# Binding the exposed sheet of a bdelloid cupin domain

This site on a cupin type-1 domain-containing protein from Bdelloidea posed a mixed chemical problem. A binder had to cover hydrophobic side chains on a β-sheet, satisfy the backbone hydrogen bonds of an exposed strand, and accommodate a polar loop nearby.

Target sequence: MTVGFLGPCGLNLPHTHPRATEINFSVDGTLRAGFFQENGATFIMTELKPNQATVFPQGAIHFEQNIGCKPAKFVAAFNHEDPGVLTIANSFIGQLPADIVQASLGGELSAEEFEQLKSAIPANVALGVEECLIRCGLKKKPEPKKYDADDAEYRK

Starting 65-residue minibinder: HLTRRERRKALLAIMIAEMLIILYERLNRNRKESFLIIVSVEEEEGDDDDDEIRISVEIIPSPSN

In silico complex, binder last:
Amino acid sequence: MTVGFLGPCGLNLPHTHPRATEINFSVDGTLRAGFFQENGATFIMTELKPNQATVFPQGAIHFEQNIGCKPAKFVAAFNHEDPGVLTIANSFIGQLPADIVQASLGGELSAEEFEQLKSAIPANVALGVEECLIRCGLKKKPEPKKYDADDAEYRK
Amino acid sequence: HLTRRERRKALLAIMIAEMLIILYERLNRNRKESFLIIVSVEEEEGDDDDDEIRISVEIIPSPSN
Repeated sequence: MTVGFLGPCGLNLPHTHPRATEINFSVDGTLRAGFFQENGATFIMTELKPNQATVFPQGAIHFEQNIGCKPAKFVAAFNHEDPGVLTIANSFIGQLPADIVQASLGGELSAEEFEQLKSAIPANVALGVEECLIRCGLKKKPEPKKYDADDAEYRK
Repeated sequence: HLTRRERRKALLAIMIAEMLIILYERLNRNRKESFLIIVSVEEEEGDDDDDEIRISVEIIPSPSN
């Protein structure tokens, strides 16, 4: 049994536990949590309130998001002493050959765009979704962007 | 750290969820039908040693997409 914390808007990125089923119990805070087990299975999501537990089946891709503006506390229990962790974005983008990843994403990313995506993953992972960060005052709302006149002139 | 009360509620909810996992796996052998399990633990009087704990279980089938 492991006690865990998620800061305001904190996001446990989509991941699996290869060797274990997980039970997740919210001690404090509301966790937006969801999973799906494999291709063809329906995605399920709920808001796990304090004093509620839910189950992530072994191997299921799942995530937890603290949707509140204060730290959340939860308990995780596993049916294996060494559950393992496979974090989807970091493993898929970060460990596989770039050409395989680019093909898997439809071939639309240039090598430059892919490297920018790869380097950006750590910067966005721990913070949370943008809606929550703005709502909780952790990020400024972006101002509407005007067209890029310098870019258009340079092309001439 | 957990308080004693928080630990008691967590352990009870986990124990119940463990029993439900066994049943869930028998009913969902092909892993295509996902069921959401929610175990809720509530105390009626707020004391740590209170035997008046209410437990509710919800098993919700996944909606069709």

All structures and binding outcomes were computed, and none was measured in the lab.

In the starting model, a binder helix lay across target Ile23, Phe25 and Val27, while a binder strand paired with the target between Asn51 and Thr54. The connecting loop reached target Gln37 and Glu38. Each mutant was made from the best design so far, called the parent sequence.

## The paired strand and the loop before it

With glutamate 25 changed to lysine and leucine 36 to valine, predicted affinity stayed about the same, and the parent sequence was retained. Binder Val36 rested on target Ile44 and Thr46 as leucine had, suggesting that a smaller hydrophobic group sufficed. Binder Lys25 gave up only a glancing contact with target Thr21.

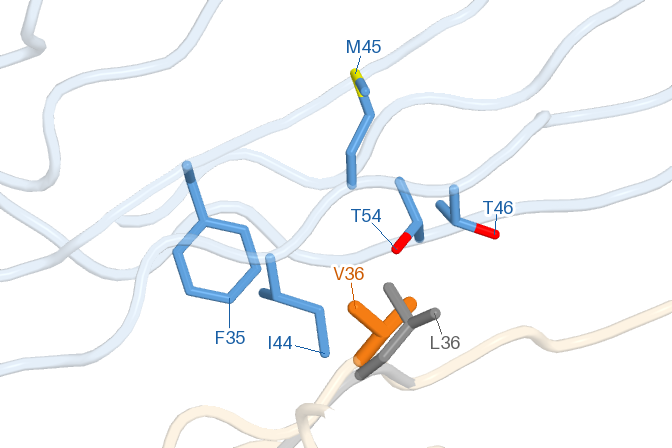
Leucine 36 to valine near target Ile44 and Thr46, with the old side chain gray, the new one orange and target residues blue. Throughout, dashed lines are the polar contacts of just the one model drawn; some don't hold up in repeat predictions, and the text doesn't count them.

By the model's reckoning, changing phenylalanine 35 to glutamate, leucine 36 to aspartate and proline 63 to aspartate made a weaker binder. Binder Asp36 formed hydrogen bonds to target Thr54 and the Val55 backbone, while binder Ile37 lost its own backbone bond to Thr54. A carboxylate against target Phe35 and Ile44 may have been costly to strip of water, though the three changes were not separated.

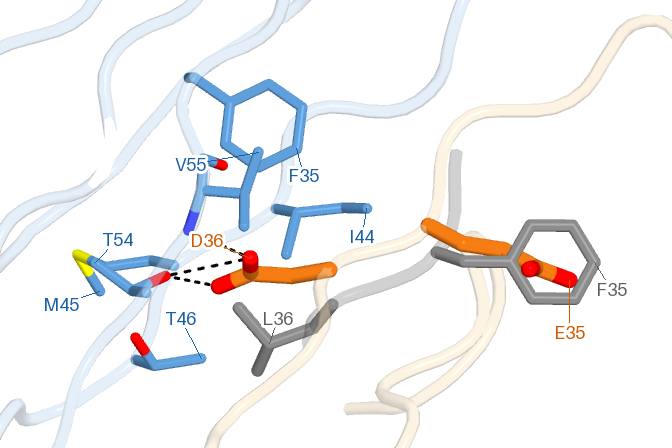
Leucine 36 to aspartate and phenylalanine 35 to glutamate, with target Phe35, Ile44, Thr54 and Val55.

Leucine 2 to methionine, leucine 36 to tryptophan and isoleucine 38 to leucine: predicted binding held steady, and the changes were not kept. Binder Trp36 spread from target Ile44 and Thr46 onto neighbors including Phe35, Met45 and Phe56. However, binder Met2 lost target Val27, and binder Leu38 lost target Gln52. Either gains and losses cancelled, or the larger footprint added little.

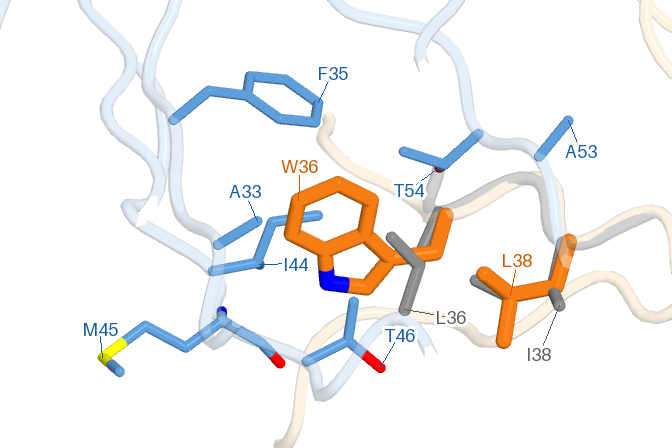
Leucine 36 to tryptophan and isoleucine 38 to leucine, with target Phe35, Ile44, Met45 and Thr46.

The mutant carrying serine 34 to proline and valine 39 to isoleucine was a stronger predicted binder and became the parent sequence. Both positions kept their contacts, Pro34 with target Phe35 and Ile44, and Ile39 with the target Ala53 backbone. Elsewhere, binder Tyr24 reached target Pro57 and binder Asn28 bonded to target Gln37. Proline restricts backbone motion and may have settled the loop, but either change could have been responsible.

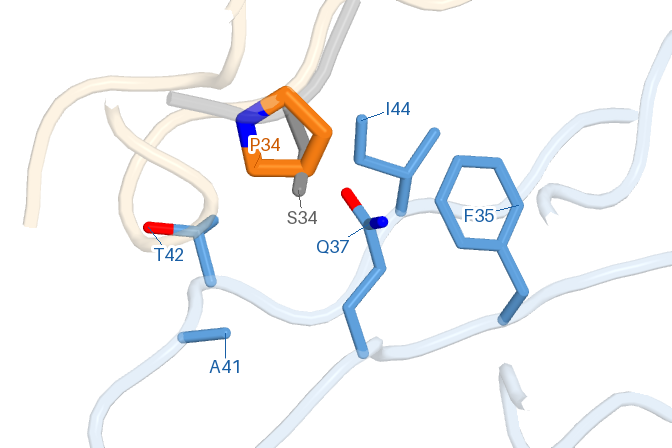
Serine 34 to proline, with target Phe35, Gln37 and Ile44.

## The middle of the helix and the connecting loop

When alanine 17 was changed to arginine, arginine 31 to proline and serine 62 to alanine, predicted affinity fell sharply. Binder Pro31 stayed against target Gln37 but could not replace the salt bridge to target Glu38. Binder Arg17 gained a hydrogen bond to the target Phe78 backbone, yet put a long, charged side chain on hydrophobic target Ile23. Either could have hurt, and the mutant was dropped.

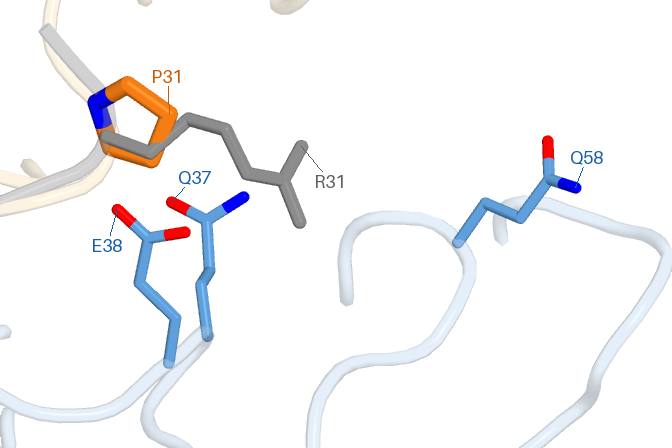
Arginine 31 to proline, with target Gln37, Glu38 and Gln58.

The model judged alanine 17 to asparagine, arginine 31 to leucine and glutamate 33 to glutamine to give a far weaker binder than the parent sequence. Binder Gln33 gained a hydrogen bond to target Thr42, but the salt bridge to target Glu38 and the bond from binder Asn28 to target Gln37 disappeared. A larger, polar residue again faced target Ile23, so the same two explanations remained open.

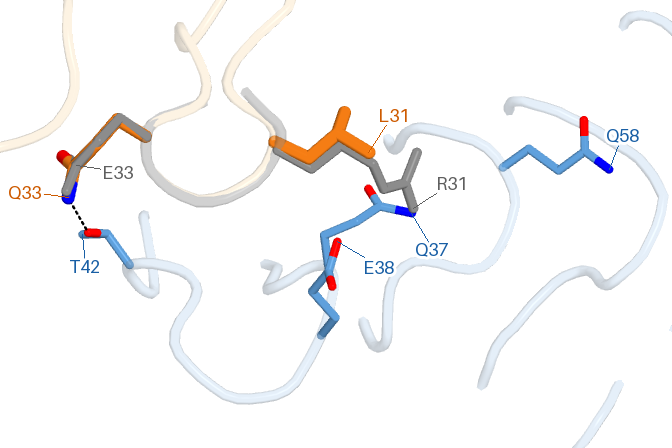
Arginine 31 to leucine and glutamate 33 to glutamine, with target Gln37, Glu38 and Thr42.

## The amino terminus and the helix face

Histidine 1 to tyrosine, glutamate 6 to proline and tyrosine 24 to alanine: modelled binding deteriorated. Target Lys73 lost both its backbone hydrogen bond with binder residue 1 and its salt bridge with binder Glu6, and binder Ala24 fell short of target Pro57. Proline, which lacks an amide hydrogen, may also have disturbed the helix.

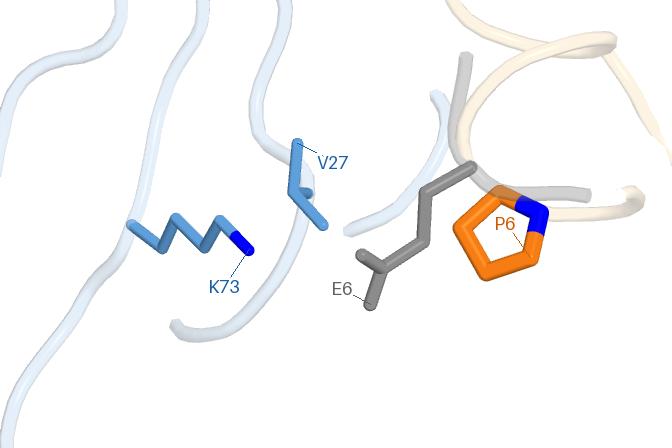
Glutamate 6 to proline, with target Val27 and Lys73.

The mutant combining leucine 2 to tyrosine with lysine 9 to valine was a weaker predicted binder. Binder Tyr2 kept target Val3 but lost Val75, perhaps because its hydroxyl suited that nonpolar patch poorly. Binder Val9 still touched target Phe25 and Asn51, but had no amine to maintain the hydrogen bond to Asn51.

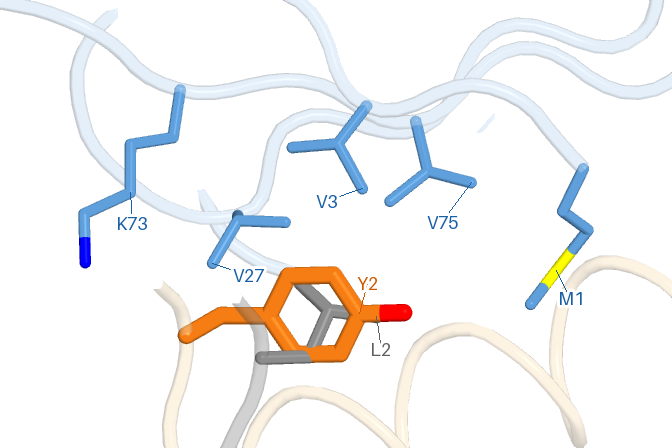
Leucine 2 to tyrosine, with target Val3, Val27 and Val75.

On changing leucine 2 to asparagine and isoleucine 14 to histidine, expected affinity decreased. Binder Asn2 left target Val3 and Val75, and the neighboring backbone bond to target Lys73 went too. Binder His14 added hydrogen bonds to the backbone of target Ile23 and Ala77. These apparently did not repay the cost of exchanging two hydrophobic side chains for polar ones.

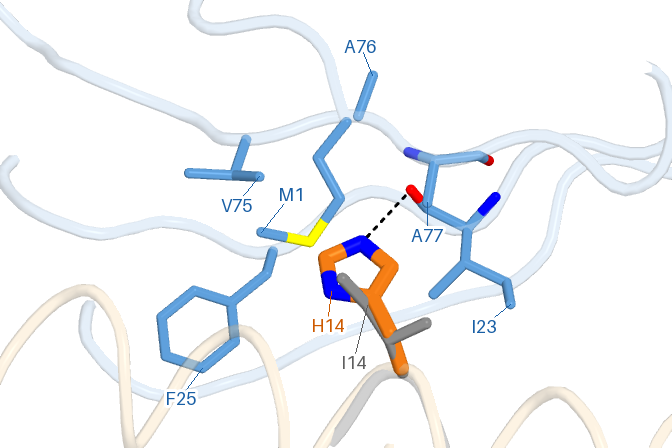
Isoleucine 14 to histidine, with target Met1, Ile23, Val75 and Ala77.

According to the model, lysine 9 to tryptophan, alanine 10 to tyrosine and lysine 32 to phenylalanine together weakened binding, so the parent sequence again stood. Binder Trp9 lost the hydrogen bond to target Asn51, and binder Phe32 lost the one to the target Asn39 backbone. Binder Tyr10 traded target Phe25 for Met1 and Val3, while binder Ala13 also left Phe25, suggesting that added bulk had shifted the helix.

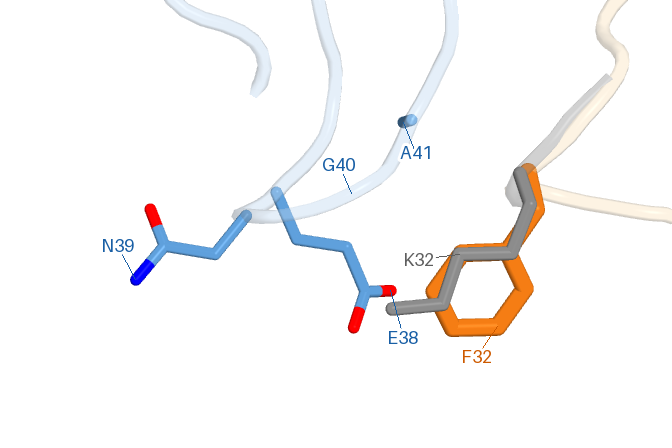
Lysine 32 to phenylalanine, with target Glu38, Asn39, Gly40 and Ala41.

## Where the helix meets the paired strand

Glutamate 6 to aspartate, alanine 17 to proline and isoleucine 37 to valine: computed binding declined. Binder Val37 picked up target Val55, but the shorter binder Asp6 no longer formed the salt bridge to target Lys73. Binder Pro17 still touched target Ile23, although a proline in mid-helix probably strained the backbone.

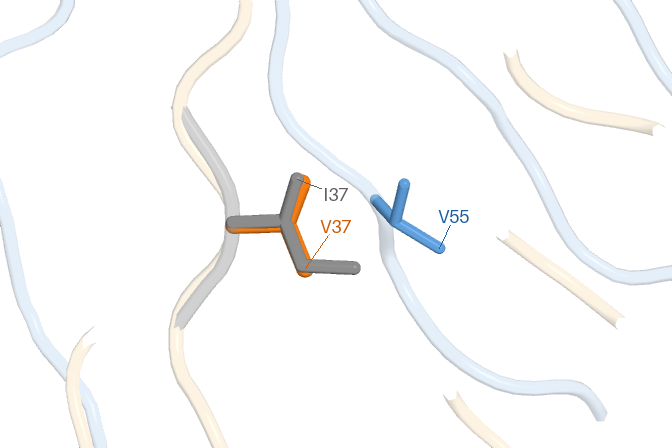
Isoleucine 37 to valine, with target Val55.

The mutant with alanine 13 to valine, arginine 31 to proline and isoleucine 37 to leucine was predicted to bind more strongly, and it became the parent sequence. Binder Val13 offered target Phe25 more nonpolar surface, and binder Leu37 added target Val55 while keeping its backbone bond to Thr54. Binder Leu20 took over from Ile14 against target Ile23.

Binder Pro31 again gave up the salt bridge to target Glu38, which was evidently dispensable here. That made the replacement of binder Ala17 the likelier cause of the two earlier steep losses, though no mutant isolated it.

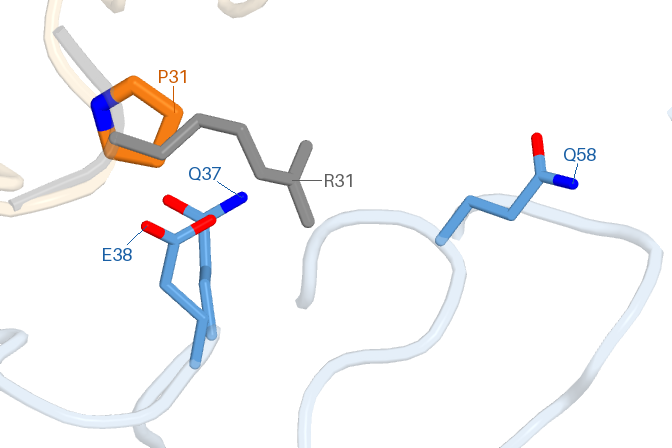
Arginine 31 to proline, beside target Gln37, Glu38 and Gln58.

With leucine 20 changed to phenylalanine and leucine 37 to tryptophan, predicted affinity decreased. Binder Phe20 lost the leucine's hold on target Ile23, while binder Trp37 merely preserved the contacts with target Thr54 and Val55. Neither ring found a new partner, suggesting that shape mattered more here than size.

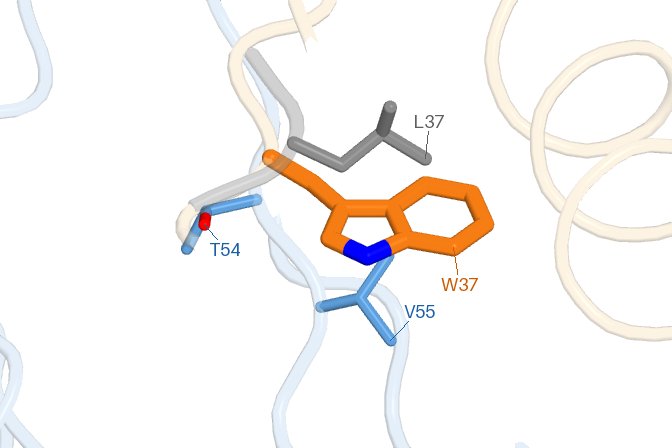
Leucine 37 to tryptophan, with target Thr54 and Val55.

In the model's estimate, leucine 20 to tyrosine with asparagine 28 to alanine also gave a weaker binder. Binder Tyr20, like phenylalanine, made no lasting contact with the target, strengthening the case for leucine against target Ile23. Binder Ala28 could not hydrogen bond to target Gln37, which may have added to the loss.

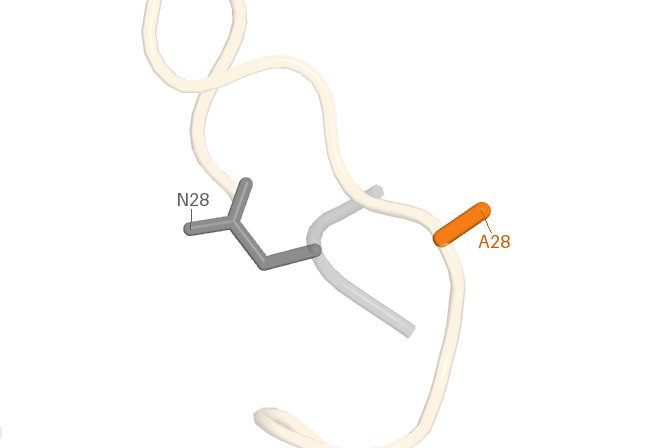
Asparagine 28 to alanine, with the old binder laid onto the new pose and no target residue near enough to draw.

Tyrosine 24 to valine, glutamate 33 to asparagine and isoleucine 39 to serine: predicted binding deteriorated severely. Binder Val24 reached neither target Val55 nor Pro57, both of which the ring had covered. Binder Ser39 kept its backbone bond to target Ala53 but lost the side-chain packing there, while position 33 remained peripheral. Strand pairing seemed unable to make up for the lost nonpolar contact.

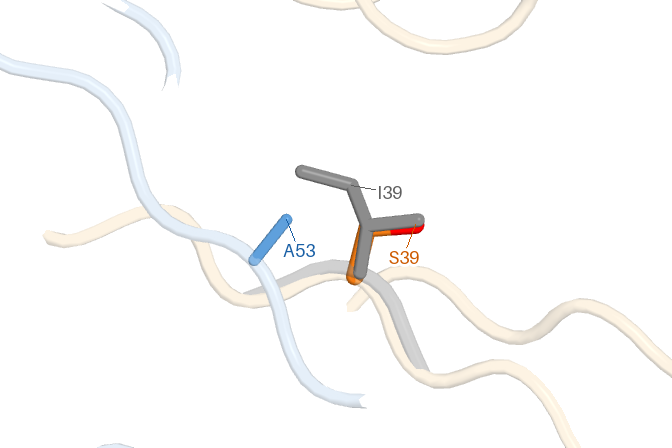
Isoleucine 39 to serine, with target Ala53.

## The helix and the chain ends

The mutant carrying alanine 10 to leucine, isoleucine 21 to leucine and asparagine 65 to serine was a far weaker predicted binder. Binder Leu10 reached target Met1 as binder Ile14 lost it, hinting at crowding, as with tyrosine at position 10. Binder Leu21 abandoned target Thr21, Ile23 and Asn79 for Val55, so side-chain branching may also have mattered. Binder residue 65 had no stable contact in either form.

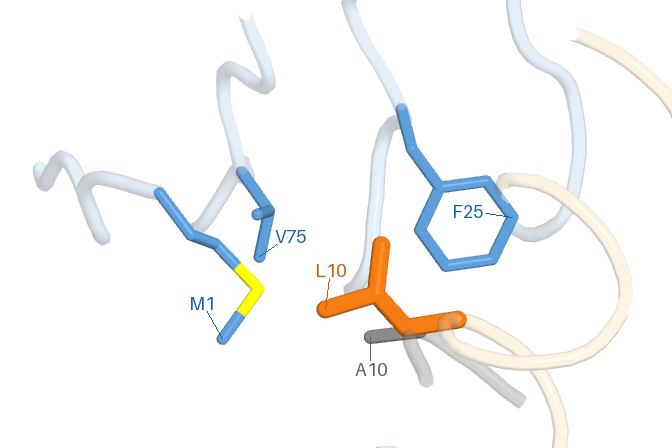
Alanine 10 to leucine, with target Met1, Phe25 and Val75.

When histidine 1 was changed to methionine, leucine 2 to phenylalanine and isoleucine 16 to leucine, predicted affinity increased, and the changes were kept. Binder Phe2 retained target Val3 and Val27 and added Lys73 and Val75. Binder Met1 preserved the backbone bond to target Lys73, and position 16 stayed off the interface. A ring lacking tyrosine's hydroxyl plausibly suited this valine-rich patch, although it was not tested alone.

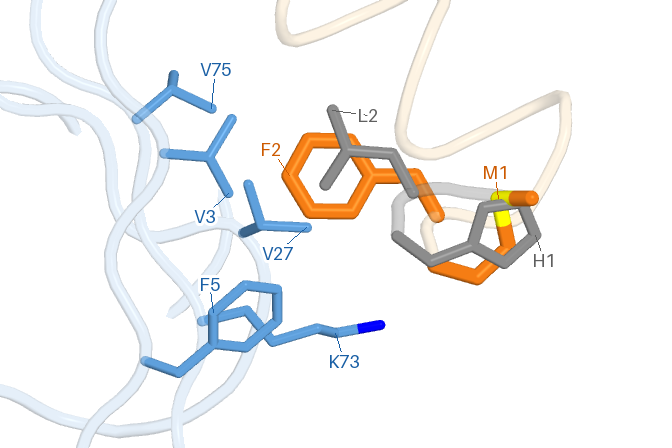
Leucine 2 to phenylalanine and histidine 1 to methionine, with target Val3, Val27, Lys73 and Val75.

## The interface as a whole

This last mutant was the best overall, with a confidently modelled interface and far stronger predicted binding than the start. It carried the new residues Met1, Phe2, Val13, Leu16, Pro31, Pro34, Leu37 and Ile39.

Final sequence: MFTRRERRKALLVIMLAEMLIILYERLNRNPKEPFLLIISVEEEEGDDDDDEIRISVEIIPSPSN

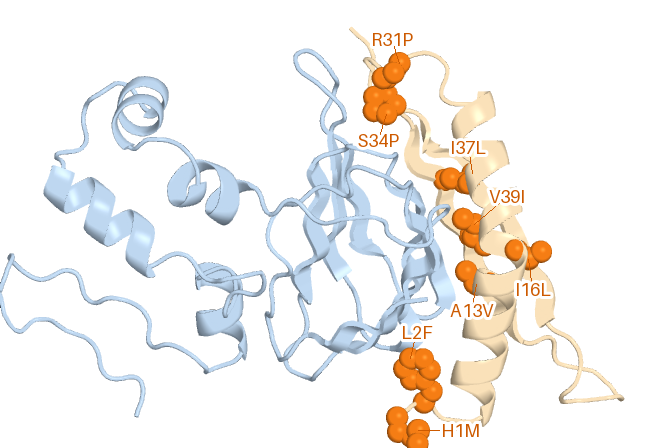
The final complex, with the target pale blue, the binder pale orange and side chains that differ from the start as orange spheres.

The predictions favored a closely fitted nonpolar face. Binder Phe2 covered target Val3, Val27 and Val75, and binder Ala10 and Val13 met target Phe25. Further along, aliphatic Ile14, Leu20 and Ile21 led to the Tyr24 ring, which lay on target Val55 and Pro57. On the strand, they favored backbone pairing through binder residues 37, 39 and 41, with medium-sized hydrophobic side chains at 36, 37 and 39. Polar links bordered this core, from binder Glu6, Lys9, Asn28 and Lys32 to target Lys73, Asn51, Gln37 and Asn39, respectively.

The predictions disfavored mutants with polar residues at binder positions 2, 14 or 39, aspartate at 36, bulk at 10, rings at 20, small residues at 24, proline within the helix, or any tested replacement of Ala17. Because changes always came in groups, each preference remained an inference. Overall, new hydrogen bonds did not rescue predicted binding when they brought polar groups onto the target's hydrophobic surface.